# Antibody Fv variants against ribosomal protein bL21

The target is bL21, a protein of the large ribosomal subunit, from the bacterial candidate phyla. Its modelled binding site consists mainly of β-strands and adjoining loops, with nonpolar patches among charged side chains.

Target sequence: MSKYAIIETGGKQYRVEEGQPVITERLPDSQAGSKVAFDRVLVIGAEGKTKIGQPYVKGAKVSGTVAAEFKGEKIKVFKYKRKTRQARRRGHRQIYTKTLIQEIRG

Starting Fv: VH: EVQLVQSGAEVKKPGASVKVSCKASGYTFTSYDIHWVRQAPGQGLEWIGGIMADSGKAIYRRKFQGRVTMTADTSTSTVYMELSSLRSEDTAVYYCARTGKKGIWYWGQGTLVTVSS VL: DVQVTQSPSSLSASVGDRVTITCRSSQSLFFLDIVDFLSWYLHKPGKAPQLLIYEASRRASGVPDRFSGSGSGTDFTLTISSLQPEDFATYYCMQDKRAPLTFGQGTKVEIK

Co-folded model of the target and the binder:
């Protein structure tokens, strides 16, 4: 069974596995080819053993390399909507980061 | 066991091209990037570029931009590095390497490329 | 691109000496207050580089405790507390925070 973790970034939780990609909301200070790390690790599981943080597993880190940064699909704005509704949706195109998880330490 | 096996030594003339292969085994090929580093005789280490096997996207050191091409073949778990317009200063041992845990990289055995007239 | 510069380029030392080598990065290698992506390698001719220190200060498995790394952000130091005969080699720092990955120019440690 592959080692896994539950990490927290950007206020959201993600299940990650060593050797597998994860898609998150945009990570700061990252672009394709950048190395990244996460220290907010809620859970680490491996081979029938589980470490649960309070709230974070002490000394744990998850690292990987950014494979891509991409935008989600545009919200189609030609649907009939009031002008003020359209203005309130200026940030509706979400940017995502695909990261190849290479190490779960803990 | 992670293994990277490179193609054999090459002797080339100035102006030619060389293509070195690096066959990976013992892990999920698309989960890790592959880097190329060379070591010229009596010289230091020089990173040439790296490729993400997942996307096939490569990033090259600027001095090699325009002369180097890296590709990945997921069906054979093999990465290739092609260096063109060879010069005598390109004589080196070329290594492929995969990233690993705790900073440890898994290195290929090296491929000697000799460029001489 | 991120450049890393080592000092000195070479040094002469005797067995038992304390040796320090510095590495300066053109950009911070400290990722989001979590980790510095800076490594130190030992290199002897005809061999692949040997990892000594990763993440600025963590000793790689099997590396003697006379090797230590320190620093953060842009300034890093490798220290050999008591130089041994097998330590005469060329040492490199390397940043892997972002591509292109870059090595310092090397520091050759020679016997006095």
């Amino acid at each position: 069974m592959s080692k896994y973790a539950i990490i927290e970034t950007g206020g959201k939780q993600y299940r990650v596995e060593e050797g597998q990609p994860v898609i998150t909301e945009r990570l700061p200070d990252s672009q394709a080819g950048s190395k990244v790390a996460f220290d907010r690790v809620l859970v680490i599981g491996a081979e029938g053993k589980t470490k649960i943080g309070q709230p974070y597993v002490k000394g744990a880190k998850v690292s990987g390399t950014v494979a891509a940064e991409f935008k989600g699909e545009k919200i189609k704005v030609f649907k009939y909507k009031r002008k003020t509704r359209q203005a309130r949706r200026r940030g509706h195109r979400q940017i995502y980061t695909k990261t190849l998880i290479q190490e779960i330490r803990g | 066991e992670v293994q990277l096996v490179q193609s054999g030594a090459e002797v080339k003339k100035p102006g030619a091209s060389v293509k070195v292969s690096c066959k990976a085994s013992g892990y999920t090929f698309t989960s890790y990037d592959i880097h190329w580093v060379r070591q010229a005789p009596g010289q230091g280490l020089e990173w040439i570029g790296g490729i993400m096997a997942d996307s096939g996207k490569a990033i090259y050191r600027r001095k090699f931009q325009g002369r180097v091409t890296m590709t990945a073949d997921t069906s054979t778990s093999t990465v290739y590095m092609e260096l063109s317009s060879l010069r005598s200063e390109d004589t080196a041992v070329y290594y492929c390497a995969r990233t690993g845990k705790k900073g440890i990289w898994y290195w290929g055995q090296g491929t000697l490329v000799t460029v001489s007239s | 691109d991120v450049q890393v510069t080592q000092s000195p380029s070479s040094l002469s030392a005797s067995v038992g000496d304390r040796v320090t080598i510095t590495c300066r990065s053109s950009q911070s290698l400290f990722f989001l207050d979590i980790v510095d992506f800076l490594s130190w390698y030992l290199h002897k001719p005809g061999k692949a580089p040997q990892l000594l220190i990763y993440e600025a200060s963590r000793r790689a498995s099997g590396v003697p405790d006379r090797f230590s790394g320190s620093g953060s952000g842009t300034d890093f130091t490798l220290t050999i507390s008591s130089l041994q005969p097998e330590d005469f080699a060329t040492y490199y720092c390397m940043q892997d925070k972002r591509a292109p990955l870059t090595f310092g120019q090397g520091t050759k440690v020679e016997i006095k």

All structures and outcomes are computational predictions, untested by experiment. Binder residues carry H: (heavy chain) or L: (light chain), target residues have no prefix, and numbering is sequential along each chain. Each variant is built from and compared with the template, the best design so far.

## 1. H:M52F

This CDR-H2 mutation is predicted to be beneficial. Methionine lies against A32, G33 and A67, whereas phenylalanine covers the strand residues T65, V66 and A67, a largely nonpolar surface that probably suits a rigid ring. Elsewhere, L:A99 gains a backbone hydrogen bond with G33, and H:D54 loses contact with L100. The variant becomes the template.

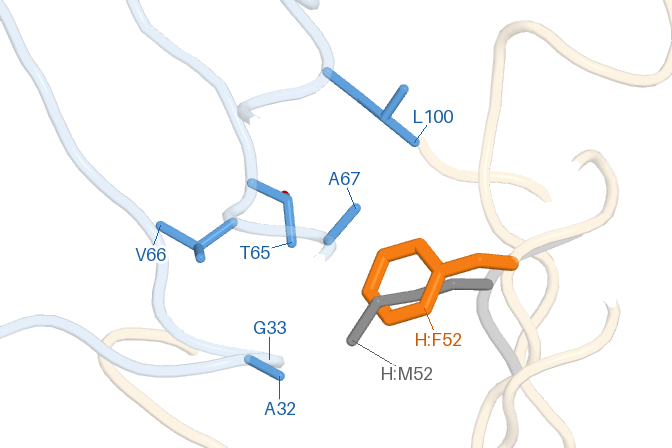
H:M52F near A32, G33 and T65 to A67, with the old side chain gray, the new one orange and target residues blue. These views use one predicted model apiece and draw its polar contacts as dashes; the text counts only contacts that most of the models share.

## 2. H:K102D and L:A99M

Together, these mutations are expected to enhance affinity. In CDR-H3, aspartate keeps the backbone hydrogen bond to E103 and adds a salt bridge with R105, although it sits near the like charge of E103. In CDR-L3, methionine retains alanine's packing and backbone hydrogen bond with G33. Both are carried forward, though this comparison cannot separate their effects.

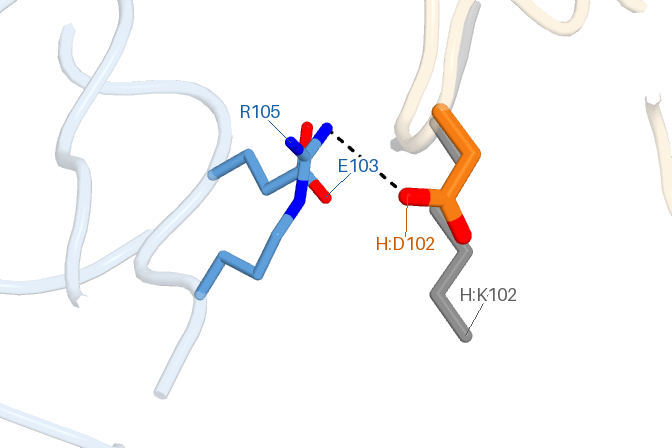
H:K102D beside E103 and R105.

## 3. H:Y32Q

The predicted effect of this CDR-H1 mutation is neutral. Tyrosine rests against Q102, while glutamine hydrogen-bonds to Q102 and the I101 backbone. H:K57 gains contact with A32, but the H:D102 salt bridge and the packing of H:S31 against G19 disappear. Gains and losses may cancel, and the template is unchanged.

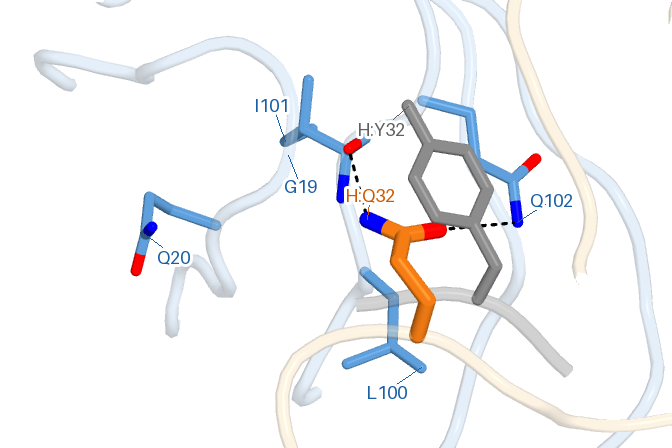
H:Y32Q with G19, I101 and Q102.

## 4. L:D96S

Serine at this CDR-L3 position is predicted to be strongly deleterious. Aspartate forms a salt bridge with K35, which the shorter, uncharged serine scarcely reaches. CDR-H3 also loses its salt bridge with E18 and backbone hydrogen bond to E103, suggesting that the K35 pairing helps seat the whole Fv. L:D96 stays.

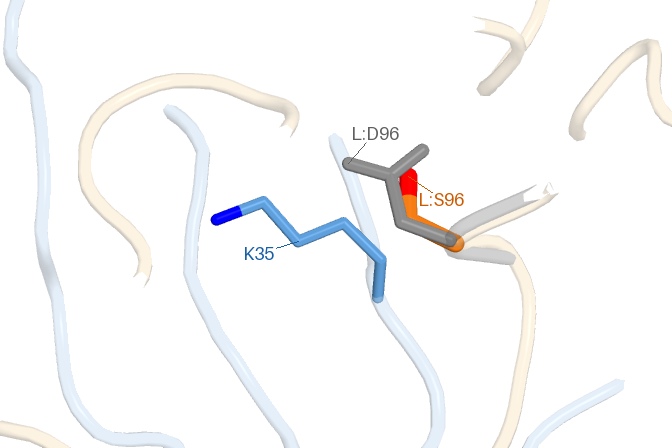
L:D96S beside K35.

## 5. L:M99N

This mutation is expected to reduce affinity. Asparagine trades methionine's contacts with G33 for hydrogen bonds to Q31 and the A32 backbone. L:D96 and H:I59 gain contacts, but CDR-H3 loses interactions with E103 and R105. The polar side chain may draw the Fv into a less favorable position, and the template keeps methionine.

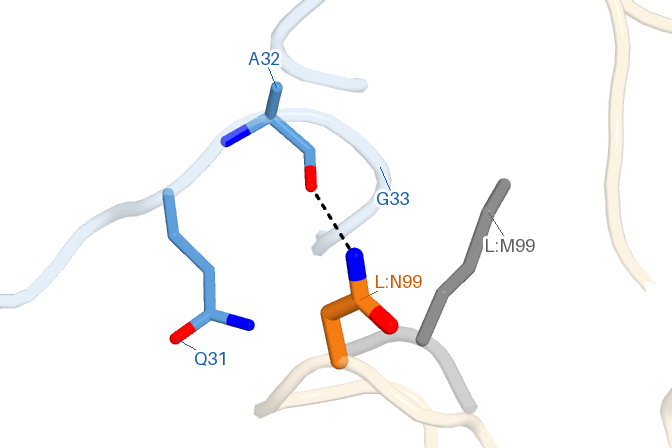
L:M99N with Q31, A32 and G33.

## 6. H:D102R and L:R98L

The pair is predicted to be highly deleterious. It removes two salt bridges, H:D102 with R105 and L:R98 with D29, along with the packing of L:R98 against S34. The variant cannot be placed reliably on the target, so its new contacts are unknown. Neither mutation can be blamed alone, and neither is kept.

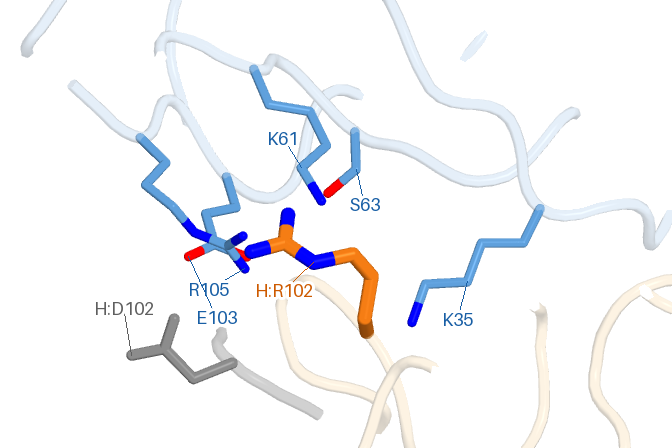
H:D102R near E103 and R105, with the variant superimposed on the template's pose.

## 7. L:D96T

Threonine here is expected to reduce affinity sharply, and is not adopted. No dependable binding geometry emerges. Like serine, threonine offers a hydroxyl but no charge, so both results point to a need for the carboxylate opposite K35.

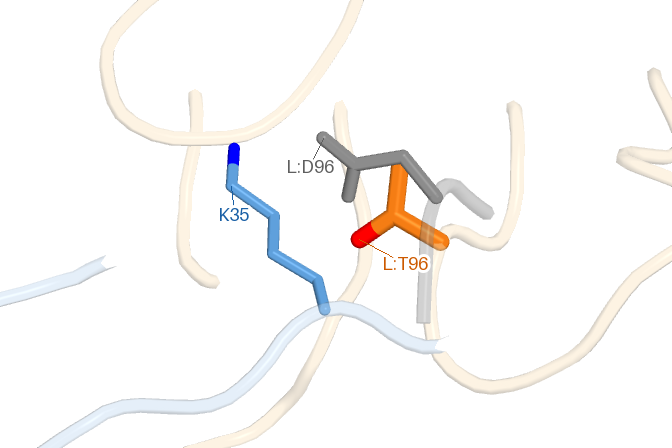
L:D96T near K35, with the variant superimposed on the template's pose.

## 8. H:D33K

This charge reversal in CDR-H1 is predicted to be deleterious. Aspartate hydrogen-bonds to Q102, whereas lysine bonds to the backbone of target G33. L:M99 loses its own hydrogen bond with G33, perhaps through competition, and L:R98 loses contact with S34. A new contact between L:L32 and D29 apparently does not compensate. H:D33 is retained.

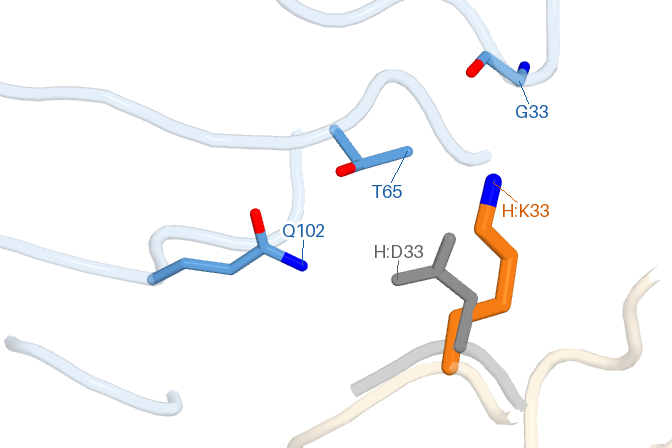
H:D33K with G33, T65 and Q102.

## 9. L:M99D

A large reduction in affinity is expected from this mutation. Methionine lies against G33, but the aspartate variant's placement is too uncertain to assign contacts. Taken with asparagine, the result suggests that this position disfavors short polar side chains, especially a charged one that is costly to desolvate. Methionine stays.

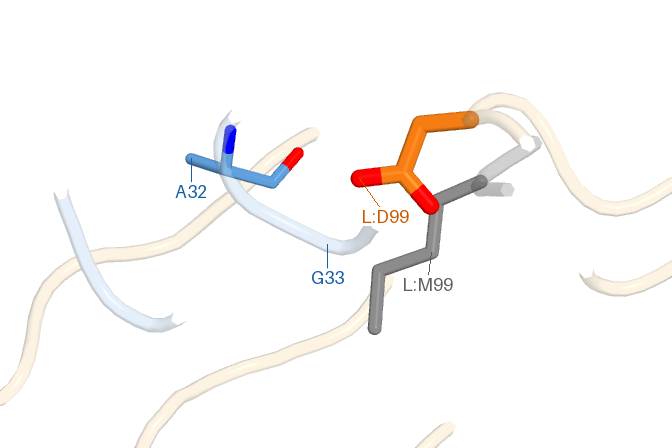
L:M99D near A32 and G33.

## 10. L:L32M

This CDR-L1 exchange is predicted to be neutral. Leucine and methionine both rest against P28, which seems to accept either similarly sized nonpolar side chain. The template keeps leucine.

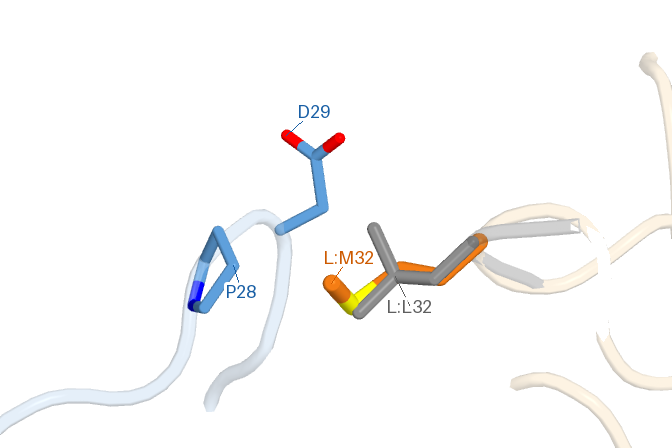
L:L32M beside P28 and D29.

## 11. H:D102K

Restoring the starting lysine is predicted to be beneficial. The backbone hydrogen bond to E103 persists, while the R105 salt bridge and the like-charge pairing with E103 both vanish. Relief of that repulsion may outweigh the lost bridge and a new approach of L:R58 to the like-charged K61.

This variant becomes the template. It differs from variant 1 only by L:A99M, which therefore accounts for the predicted gain in variant 2, although the unchanged G33 contacts do not show why.

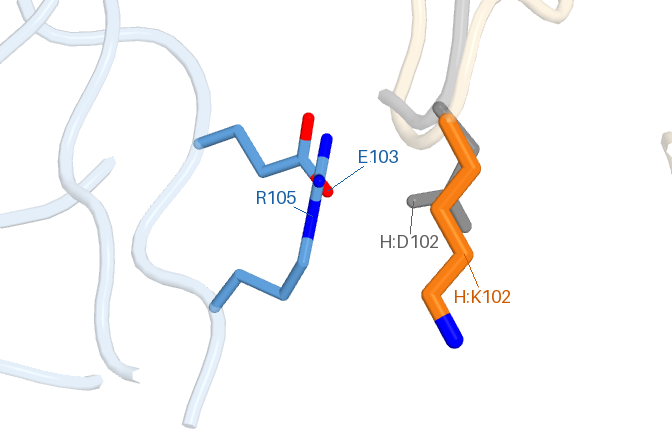
H:D102K beside E103 and R105.

## 12. L:F37Y

Adding this hydroxyl in CDR-L1 is predicted to be strongly deleterious. Phenylalanine lies against K35 and V36. Tyrosine keeps the K35 contact but replaces packing against V36 with a hydrogen bond to its backbone. Contacts of H:Y32 with G19 and L:F31 with D29 are also lost, so accommodating the hydroxyl may shift a closely fitted interface. Phenylalanine is retained.

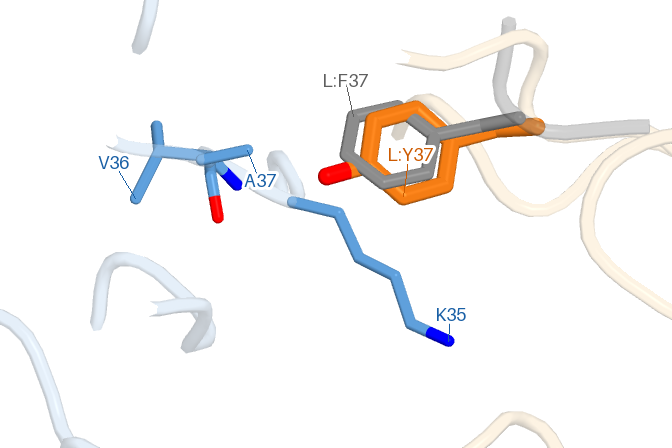
L:F37Y with K35, V36 and A37.

## 13. H:K101N

Asparagine at this CDR-H3 position is expected to reduce affinity. Lysine forms a salt bridge with E18 and lies along E103, while asparagine only grazes E18 and Q102. These acidic surroundings probably favor a long, positive side chain. H:K101 stays.

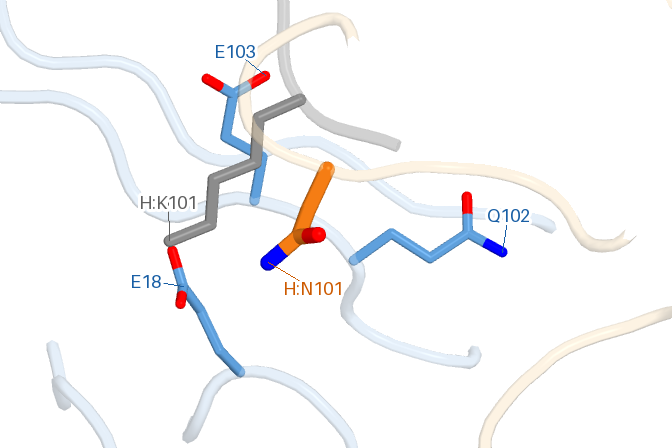
H:K101N with E18, Q102 and E103.

## 14. L:F30I and L:F31T

In combination, these CDR-L1 mutations are predicted to be deleterious. L:F30 has only marginal contact with D29, and isoleucine makes no persistent contact. L:F31 spans D29, V36 and A37, whereas threonine touches V36 and hydrogen-bonds to the K35 backbone. L:V35 gains contacts with A37 and K61. Lost aromatic coverage at L:F31 is a plausible cause, but the pair does not isolate it. Neither mutation is kept.

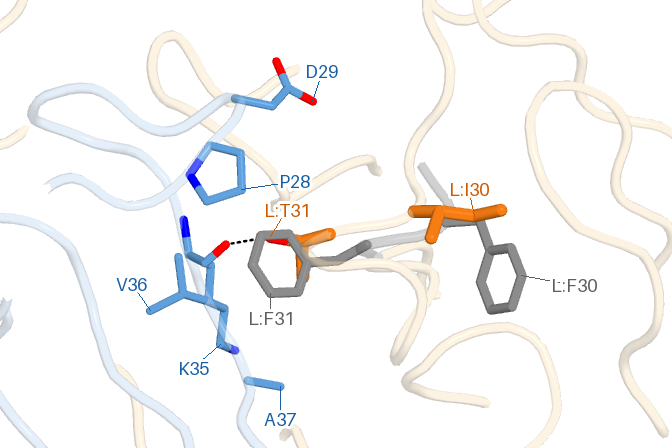
L:F30I and L:F31T near D29, K35, V36 and A37.

## 15. L:F30N

This mutation is expected to enhance affinity, and it enters the template. Both phenylalanine and asparagine merely brush D29, so the contacts do not explain the gain. A polar residue may simply suit the edge of the interface.

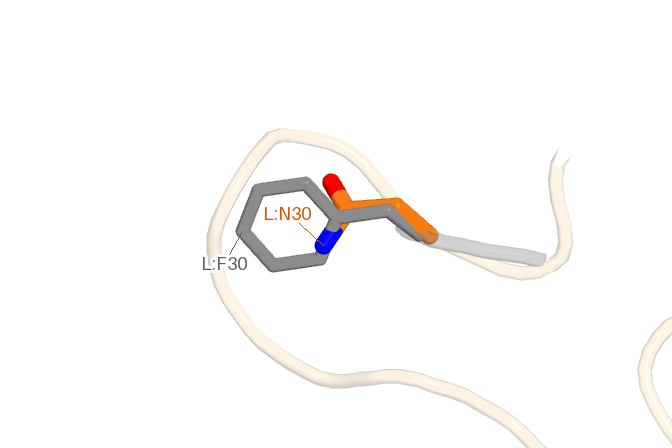
L:F30N, with no target residue close enough to be drawn.

## 16. L:R58Q

Glutamine at this CDR-L2 position is predicted to be neutral. Arginine sits near the like charges of K61 and R105, while glutamine has no lasting target contact. Any relief of repulsion may be offset by loss of the hydrogen bond from L:R98 to the D29 backbone. The template is unchanged.

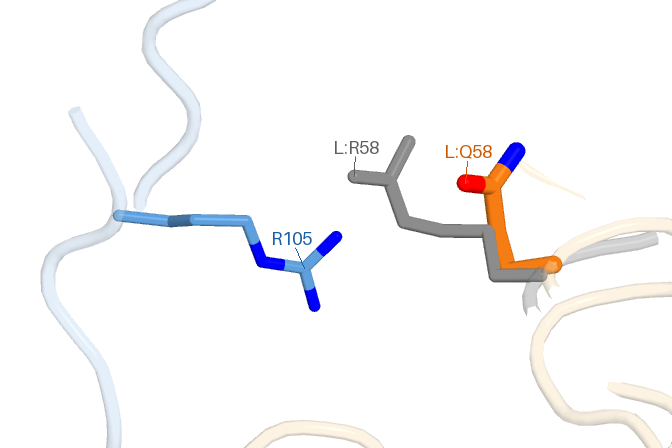
L:R58Q near R105.

## Final design and target preferences

The best design is variant 15, carrying H:M52F, L:F30N and L:A99M. It is predicted to be far better than the starting Fv, and its interface is modelled with confidence.

Final Fv: VH: EVQLVQSGAEVKKPGASVKVSCKASGYTFTSYDIHWVRQAPGQGLEWIGGIFADSGKAIYRRKFQGRVTMTADTSTSTVYMELSSLRSEDTAVYYCARTGKKGIWYWGQGTLVTVSS VL: DVQVTQSPSSLSASVGDRVTITCRSSQSLNFLDIVDFLSWYLHKPGKAPQLLIYEASRRASGVPDRFSGSGSGTDFTLTISSLQPEDFATYYCMQDKRMPLTFGQGTKVEIK

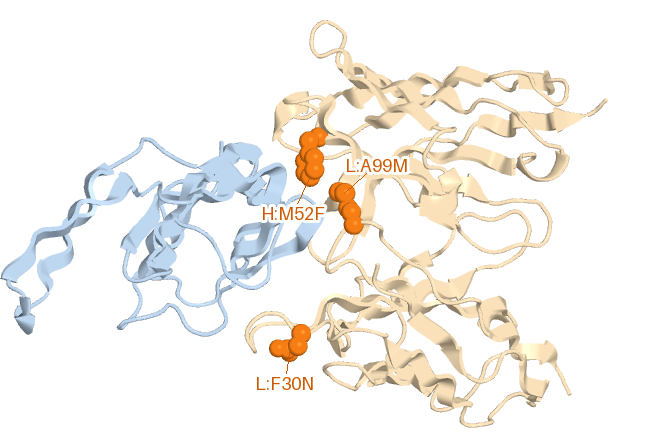
The final complex, with the target pale blue, the binder pale orange and side chains that differ from the start as orange spheres.

The predictions favor nonpolar side chains against the target's strands: H:F52 over T65 to A67 and L100, and L:F31, L:I34 and L:F37 along K35 to D39. At the loop, leucine and methionine serve equally against P28. L:M99 is the preferred residue tested beside G33, and the peripheral L:N30 is preferred to phenylalanine.

They also favor complementary polar groups, above all the acidic L:D96 opposite K35, followed by the basic H:K101 opposite E18 and H:D33 bonded to Q102. Beside E103, H:K102 is preferred to aspartate. Salt bridges from L:K97 and L:R98 to D29, H:D54 to K98, and L:E55 to K61 and R105 also appear in the model, but are not tested individually.

The predictions argue against removing the charge of L:D96 or H:K101, reversing that of H:D33, replacing L:M99 with a short polar residue, or adding a hydroxyl to L:F37. On this surface, a new hydrogen bond brings no predicted advantage when it comes at the cost of existing packing or salt bridges.